Q: The target is a DUF5626 family protein from Lentilactobacillus parakefiri, with this sequence: MIYRVSKHGIGWSCSYKVQVKNNHISNVYDLKSNTAVGSLQESTLKKISGKKAKWTGVIKIGVVSLKVSCTTLLKEHRIFIK

The starting nanobody is: QVQLVESGGGLVQAGGSLRLSCGASGTIADLLRMGWYRQASGKQRELVASIAEEDSPKYADSVKGRFTISRDNAKNTVYLQMNSLKPEDTAVYYCKARELKLGILDDYWGQGTQVTVSS

The two are predicted to dock like this:
């Protein structure tokens, strides 16, 4: 089963695909991200475990940088986005 | 400020192994990424391996399968396990860390540690 998960914040968005096999995350891929202002300095998509994946980004706006993230949790065959 | 101190370099025969360590000290906030670069004599400094704080490693093609980067966030320390060493791995190895502190990104470098692989 393949899901596309997404998260939107003020001035940014991300989405990625999560492959689930046997009630476990088997792969995360196809990251797409956008920033309305500033520039993306860091971008890391990682399967943390069979139940968790996370994207972390760092966006620089002028001289200030902000850490943003999108976390996927798999609980009892359901996907939750944080 | 962050200070980086490398250790574990030395002379080793081809096919051997070394483990590099780099500890970060000082006033430390969020070390987003730590990694290893190397510079052979007469060449440009190149990325060897880097790792984000969520344990997301990246490797240069020339070291994939032979080198392993790892990170202990509690100790602010990054490690490079170097196996199956070749003479072409001879270089000064530099630790790098990227820190996010109060909204400011800064990069820090260590002084380097020499790795020499003899045939």
């Amino acid at each position: 089963m393949i899901y596309r998960v997404s998260k939107h914040g003020i001035g940014w968005s991300c989405s990625y695909k999560v492959q689930v096999k046997n009630n476990h995350i088997s792969n995360v891929y196809d990251l797409k991200s956008n920033t309305a202002v500033g520039s993306l300095q860091e971008s890391t998509l990682k399967k943390i475990s069979g139940k968790k994946a996370k994207w972390t980004g760092v966006i620089k706006i002028g001289v200030v940088s902000l850490k943003v993230s999108c976390t996927t949790l798999l609980k009892e065959h359901r996907i939750f986005i944080k | 400020q962050v200070q980086l101190v490398e250790s574990g370099g030395g002379l080793v025969q081809a096919g051997g192994s070394l483990r590099l360590s780099c500890g970060a000290s000082g006033t430390i906030a969020d070390l987003l990424r730590m990694g290893w670069y190397r510079q052979a004599s007469g060449k440009q400094r190149e990325l060897v391996a880097s790792i984000a704080e969520e344990d997301s490693p990246k490797y240069a093609d020339s070291v994939k399968g032979r080198f392993t980067i790892s990170r202990d966030n509690a100790k602010n320390t990054v490690y490079l396990q170097m196996n199956s060493l070749k003479p072409e791995d001879t270089a000064v190895y530099y630790c790098k860390a990227r820190e996010l502190k109060l909204g400011i990104l800064d990069d820090y470098w260590g002084q380097g540690t020499q790795v020499t692989v003899s045939s």

A: All structures and binding effects here are computed, not measured, and may be mistaken.

Q: Numbering each chain sequentially, what does Asp30Asn + Glu53Asp + Leu105Phe do to the nanobody?

A: Predicted affinity falls. In the starting design, our baseline, Asp30 in CDR1 and Glu53 in CDR2 form salt bridges with target Lys67, while Leu105 in CDR3 rests against target Gln41. The mutant cannot be placed reliably. Neutralizing one acid and shortening the other may loosen the hold on the lysine, though the phenylalanine could also contribute.

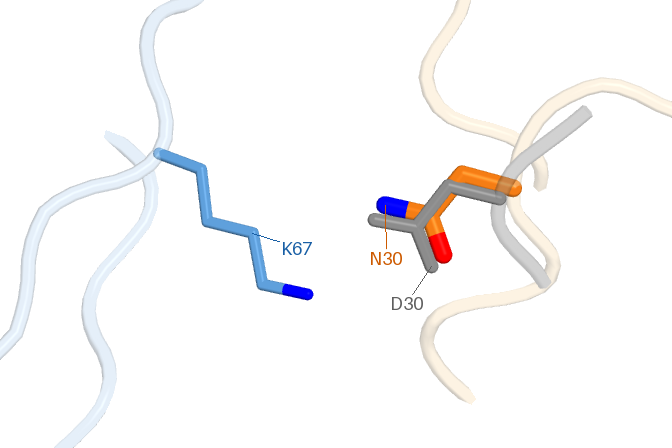
Asp30Asn is overlaid on the baseline pose near target Lys67, with the old side chain gray, the new one orange and the target residue blue. These views use one predicted model apiece and draw its polar contacts as dashes; some don't hold up in repeat predictions, and the text doesn't count them.

Q: What about Leu100Ile + Gly103Leu + Leu105Tyr, all in CDR3?

A: This mutant scores below the baseline. Binder Leu100 originally lies against target Ser65, and binder Gly103 hydrogen bonds with that serine, backbone to backbone. Extra branching and bulk might disturb this close approach, but the new pose is too uncertain to tell.

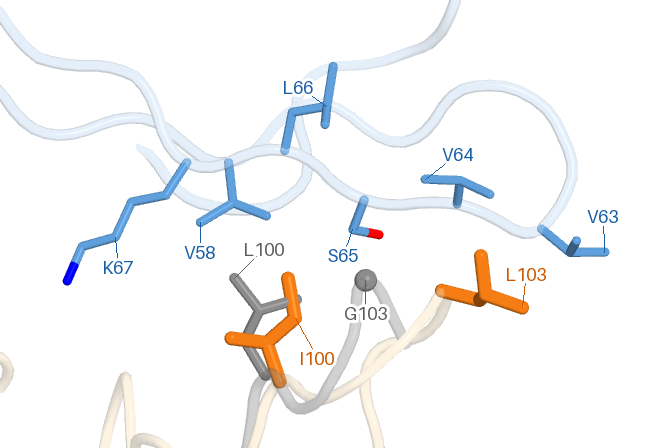
Gly103Leu and Leu100Ile are overlaid on the baseline pose beside target Val64, Ser65, Leu66 and Lys67.

Q: And Glu54Lys alone?

A: It is predicted to be deleterious. The binder's glutamate, in CDR2, touches target Ile48, hydrogen bonds to target Thr56 and forms a salt bridge with target Lys54. No dependable pose emerges, but reversing the charge plausibly turns attraction into repulsion.

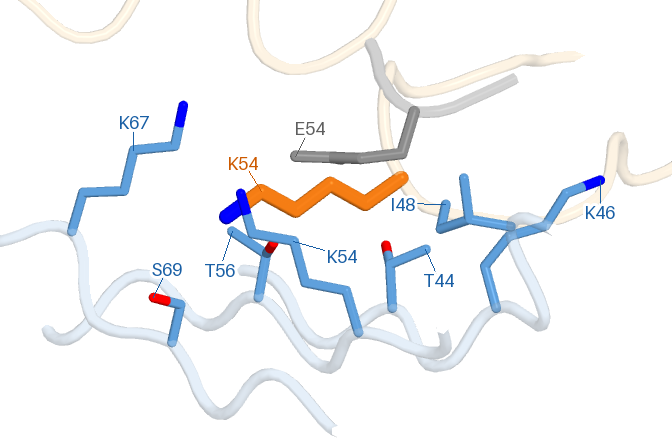
Glu54Lys is overlaid on the baseline pose near target Ile48, Lys54 and Thr56.

Q: How does Pro57Phe fare?

A: It is predicted to be neutral, so the baseline stays. Neither residue at this CDR2 position keeps a steady contact with the target. Binder Ala52 loses its contact with target Thr44, at no evident cost.

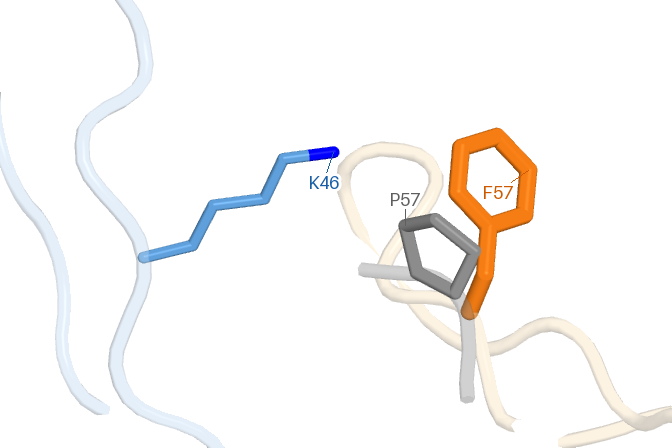
Pro57Phe is shown with target Lys46.

Q: What happens with Leu32Glu + Ser56Leu?

A: Computed binding goes down. Leu32 in CDR1 sits against target Val58 and Lys67, while Ser56 in CDR2 only grazes target Thr44, Leu45 and Lys46. A charge beside the nonpolar valine may be costly, although the pose is uncertain and neither replacement is isolated.

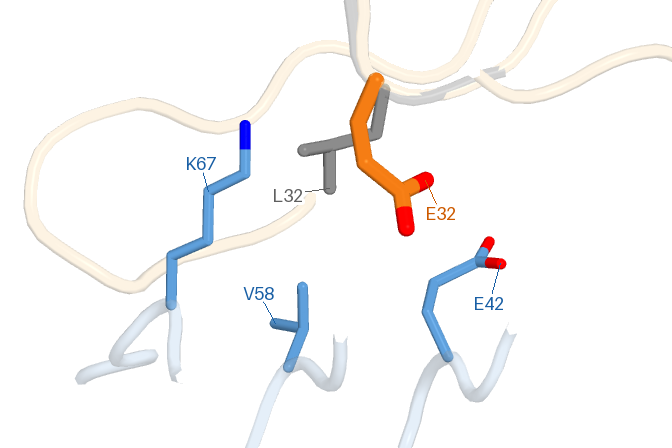
Leu32Glu is overlaid on the baseline pose near target Glu42, Val58 and Lys67.

Q: And Ala52Phe + Asp55Trp + Lys101Arg?

A: Predicted affinity rises sharply, and this becomes the baseline. In CDR2, Ala52 reaches only target Thr44, whereas Phe52 spans target Glu42, Thr44, Thr56 and Val58. Binder Asp55 has a backbone hydrogen bond with target Lys46; Trp55 instead hydrogen bonds to target Thr44 and lies across Thr44, Lys46 and Ile48. Neither lysine nor arginine at CDR3 position 101 engages the target steadily.

The pose also shifts. Binder Glu53 trades its salt bridge with target Lys67 for packing and a hydrogen bond at target Thr56. Binder Asp30 takes over from Leu32 in packing against that lysine, and binder Arg98 loses its salt bridge with target Glu42. Broad rings covering the target's strands probably explain the gain, but the replacements cannot be credited separately.

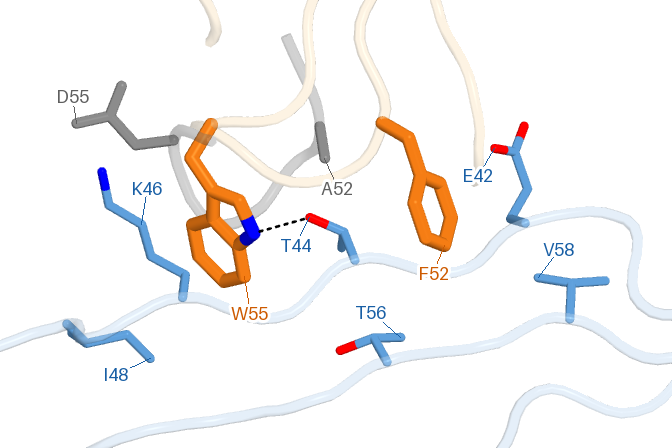
Asp55Trp and Ala52Phe are shown with target Glu42, Thr44, Lys46, Ile48, Thr56 and Val58.

Q: What does Gly103Met do from there?

A: The modelled interaction gets much weaker. Methionine keeps the backbone bond with target Ser65 and adds contacts with target Val64 and Leu66. However, binder Trp55 loses its hold on target Thr44, and contacts around target Lys67 revert to their earlier arrangement. The added bulk may unsettle the rest of the interface.

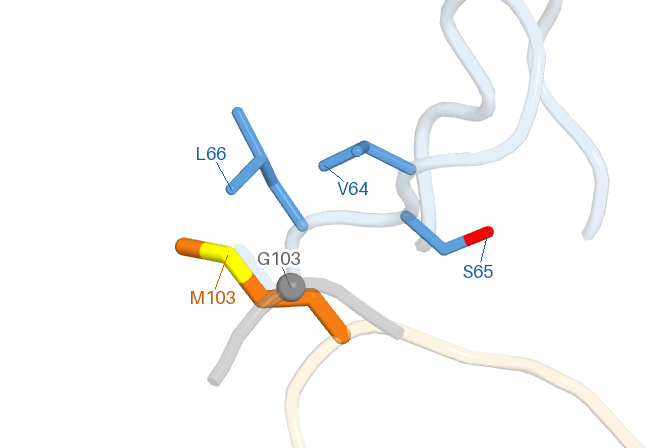
Gly103Met is shown with target Val64, Ser65 and Leu66.

Q: How about Phe52Leu + Leu105His?

A: It scores far below the baseline, with no reliable pose. Leucine may cover less of the patch around target Thr44 than the flat ring does. Histidine also changes a binder residue that now rests on target Ser65, so the cause may be shared.

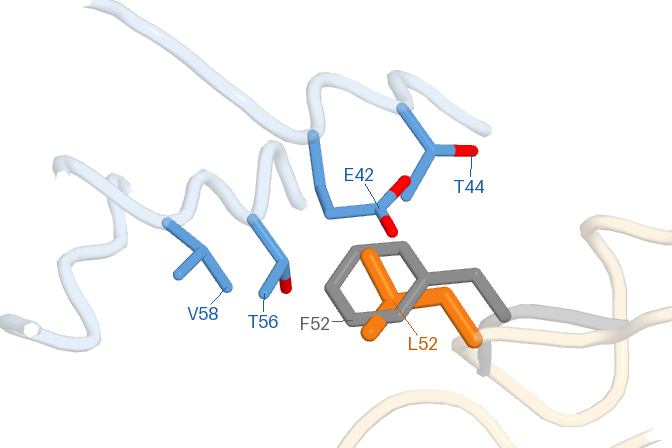
Phe52Leu is shown with target Glu42, Thr44, Thr56 and Val58.

Q: And Pro57Thr?

A: This replacement is predicted to be beneficial and joins the baseline. Neither proline nor threonine makes a lasting target contact, so the contacts do not explain the gain.

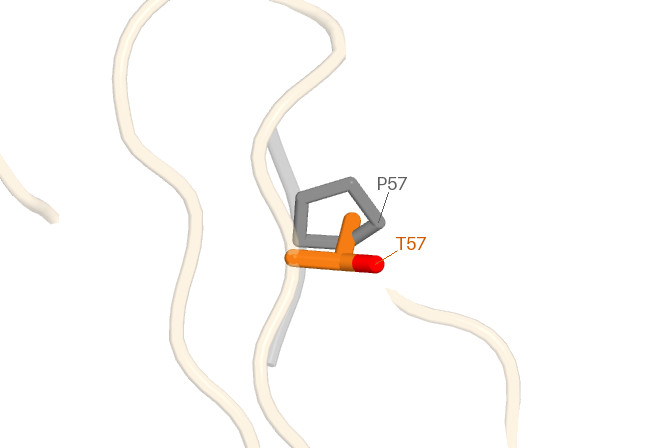
Pro57Thr is shown with no target residue close enough to draw.

Q: What comes of Phe52Leu + Gly103Asp?

A: Computed binding goes down steeply, and the pose is unresolved. The mutant gives up the ring over target Thr44 and puts a charge where the binder's backbone meets target Ser65. Phe52Leu is again a suspect, but again has a companion.

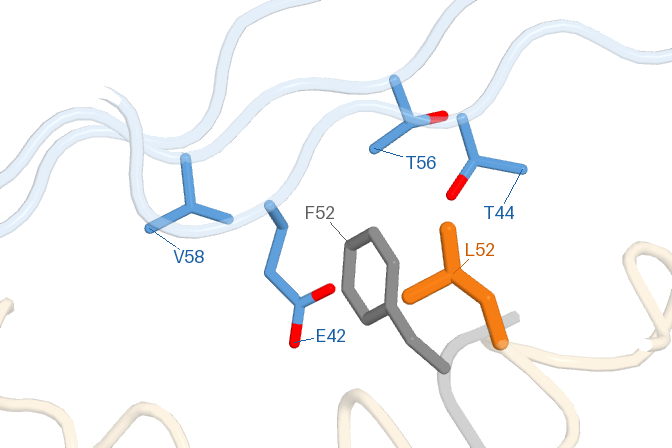
Phe52Leu appears beside target Glu42, Thr44, Thr56 and Val58.

Q: What about Arg33Asn + Phe52Gly + Ile104Val?

A: The combination is predicted to be strongly deleterious. Arg33 in CDR1 forms a salt bridge with target Glu42, while Ile104 in CDR3 only brushes target Val63. Losing both the charge and the Phe52 ring near that glutamate seems the likeliest cause, though no trustworthy pose confirms it.

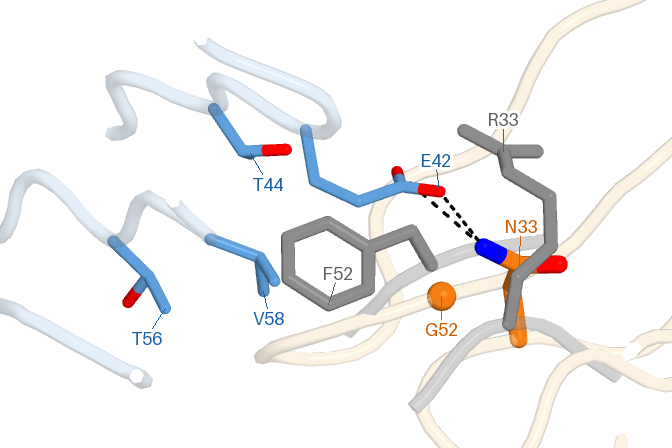
Phe52Gly and Arg33Asn are shown with target Glu42, Thr44, Thr56 and Val58.

Q: And Phe52Tyr + Gly103Ser?

A: Predicted affinity falls a long way, leaving the placement uncertain. Tyrosine keeps the ring, but its hydroxyl may not fit the patch around target Thr56 and Val58. Alternatively, serine may hinder the backbone bond that glycine makes with target Ser65.

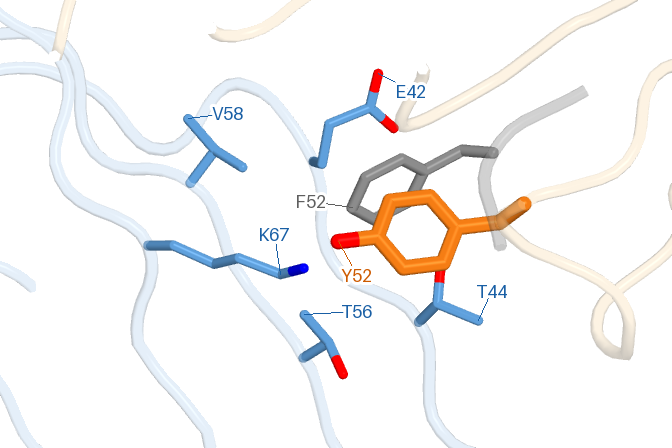
Phe52Tyr is shown with target Glu42, Thr44, Thr56, Val58 and Lys67.

Q: How does Asp30Gly + Ser56Gly compare?

A: It scores well below the baseline and has no settled pose. The replacements remove the acid paired with target Lys67 and the serine side chain now lying against target Thr44. Glycines may also make the loops floppier.

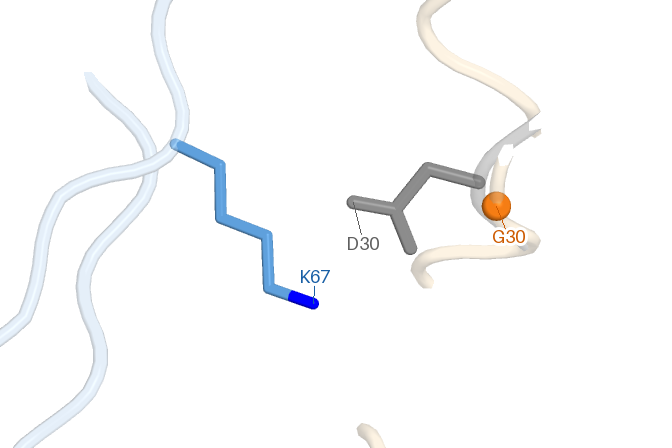
Asp30Gly is overlaid on the baseline pose near target Lys67.

Q: What does Leu100Tyr + Gly103Leu do?

A: The modelled interaction becomes far weaker. Binder Leu100 lies along target Ser65, Leu66 and Lys67; tyrosine gains hydrogen bonds to the backbone of Ser65 and Lys67 but loses Leu66. Binder Leu103 keeps the backbone bond, while binder Leu32 moves from target Val58 to Lys67. Poorer nonpolar fit may outweigh the new hydrogen bonds.

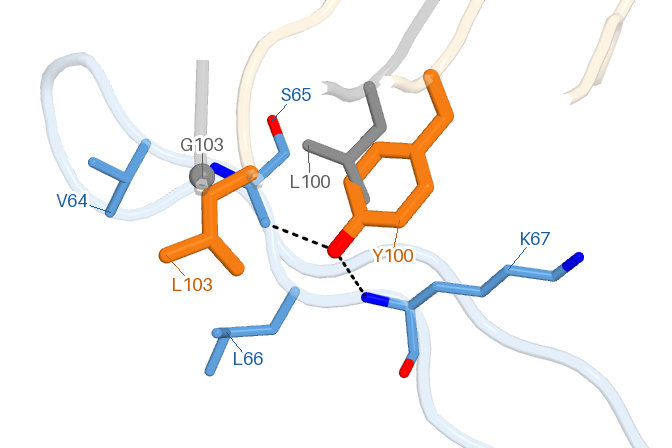
Leu100Tyr and Gly103Leu are shown with target Val64, Ser65, Leu66 and Lys67.

Q: And Ala29Ser + Leu105Val?

A: Computed binding goes up, and both replacements enter the baseline. Position 29 in CDR1 has no stable target contact either way, and valine only skims target Ser65, where leucine rests against it. These contacts offer no clear reason for the improvement.

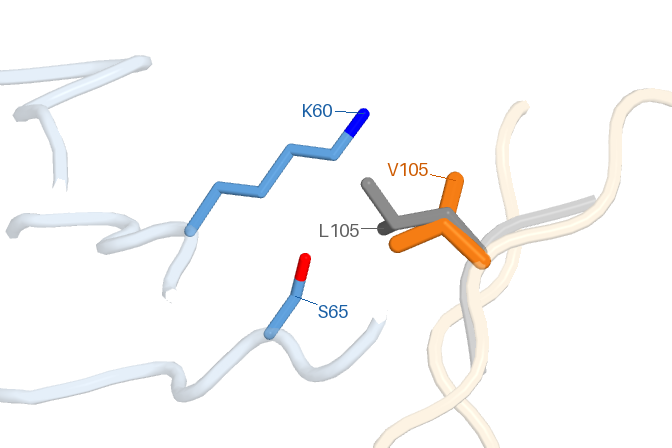
Leu105Val is shown with target Lys60 and Ser65.

Q: What about Glu53Leu?

A: Predicted affinity falls. Leucine still touches target Thr56 but cannot make glutamate's hydrogen bond, and binder Leu100 loses contact with target Lys67. This suggests that the threonine is better served by a polar partner.

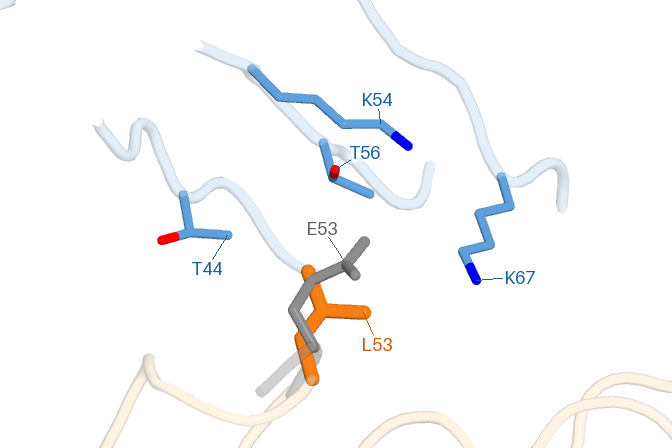
Glu53Leu is shown with target Thr44, Lys54, Thr56 and Lys67.

Q: How does Trp55Glu fare?

A: It is predicted to be highly deleterious. Glutamate keeps contact with target Lys46 but gives up Thr44 and Ile48. Binder Glu53 also loses its hydrogen bond to target Thr56, and binder Ser56 its contact with target Thr44. An opposite charge near the lysine apparently cannot replace tryptophan's broad surface and hydrogen bond donor.

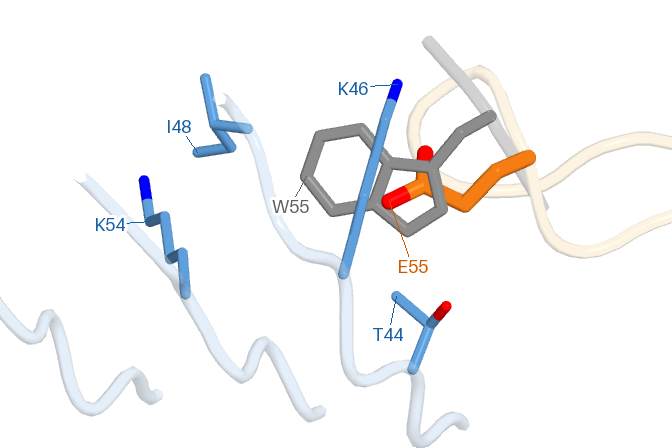
Trp55Glu is shown with target Thr44, Lys46, Ile48 and Lys54.

Q: And Asp30Asn + Glu53Gln?

A: Computed binding goes down greatly, with no dependable pose. The amides preserve size but remove charge. Asparagine cannot form the salt bridge with target Lys67, whereas glutamine could in principle still hydrogen bond to target Thr56. Negative charge probably matters here, though each position's share is unknown.

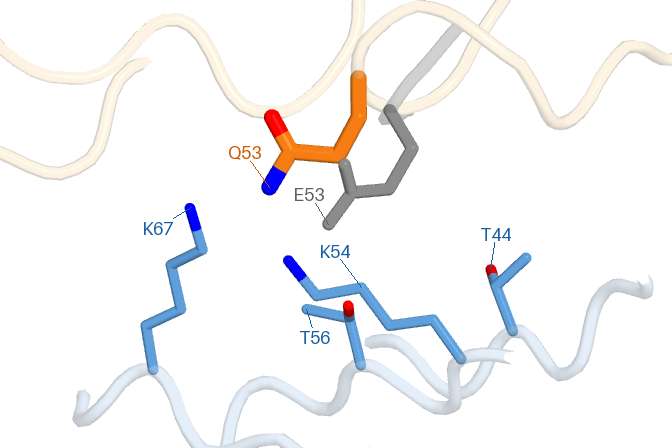
Glu53Gln is shown with target Thr44, Lys54, Thr56 and Lys67.

Q: Which design is best overall?

A: The one carrying Ala29Ser + Ala52Phe + Asp55Trp + Pro57Thr + Lys101Arg + Leu105Val scores far above the start and has a confidently modelled interface. Its sequence is: QVQLVESGGGLVQAGGSLRLSCGASGTISDLLRMGWYRQASGKQRELVASIFEEWSTKYADSVKGRFTISRDNAKNTVYLQMNSLKPEDTAVYYCKARELRLGIVDDYWGQGTQVTVSS

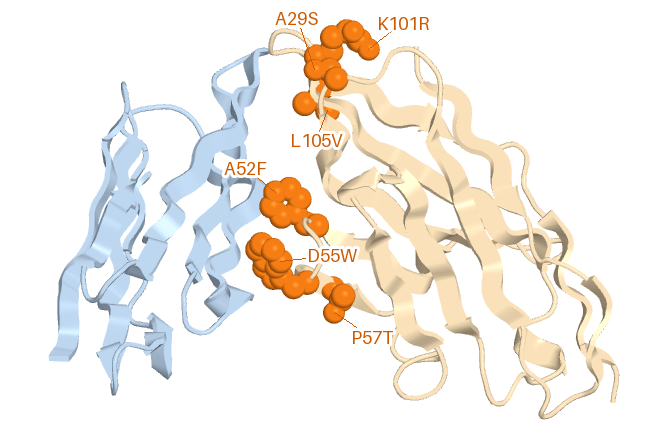
The final complex shows the target in pale blue and the binder in pale orange, with side chains that differ from the start as orange spheres.

Q: What does this target want from a binder?

A: The predictions favor aromatic CDR2 side chains across its strands: Phe52 over target Glu42, Thr44, Thr56 and Val58, and Trp55 over target Thr44, Lys46 and Ile48. Around them, they favor complementary polar partners, with binder Asp30 at target Lys67, binder Arg33 at target Glu42 and binder Glu53 at target Thr56. Binder Leu32 and Leu100 supply nonpolar packing, while compact Gly103 pairs with the backbone of target Ser65.

They disfavor lysine at binder position 54, leucine at 53 and glutamate at 55. Every mutant replacing Asp30, Phe52 or Gly103 also scores lower, although only Gly103 is changed alone. Extra CDR3 bulk looks best avoided, since new contacts there come with losses elsewhere and weaker predicted binding.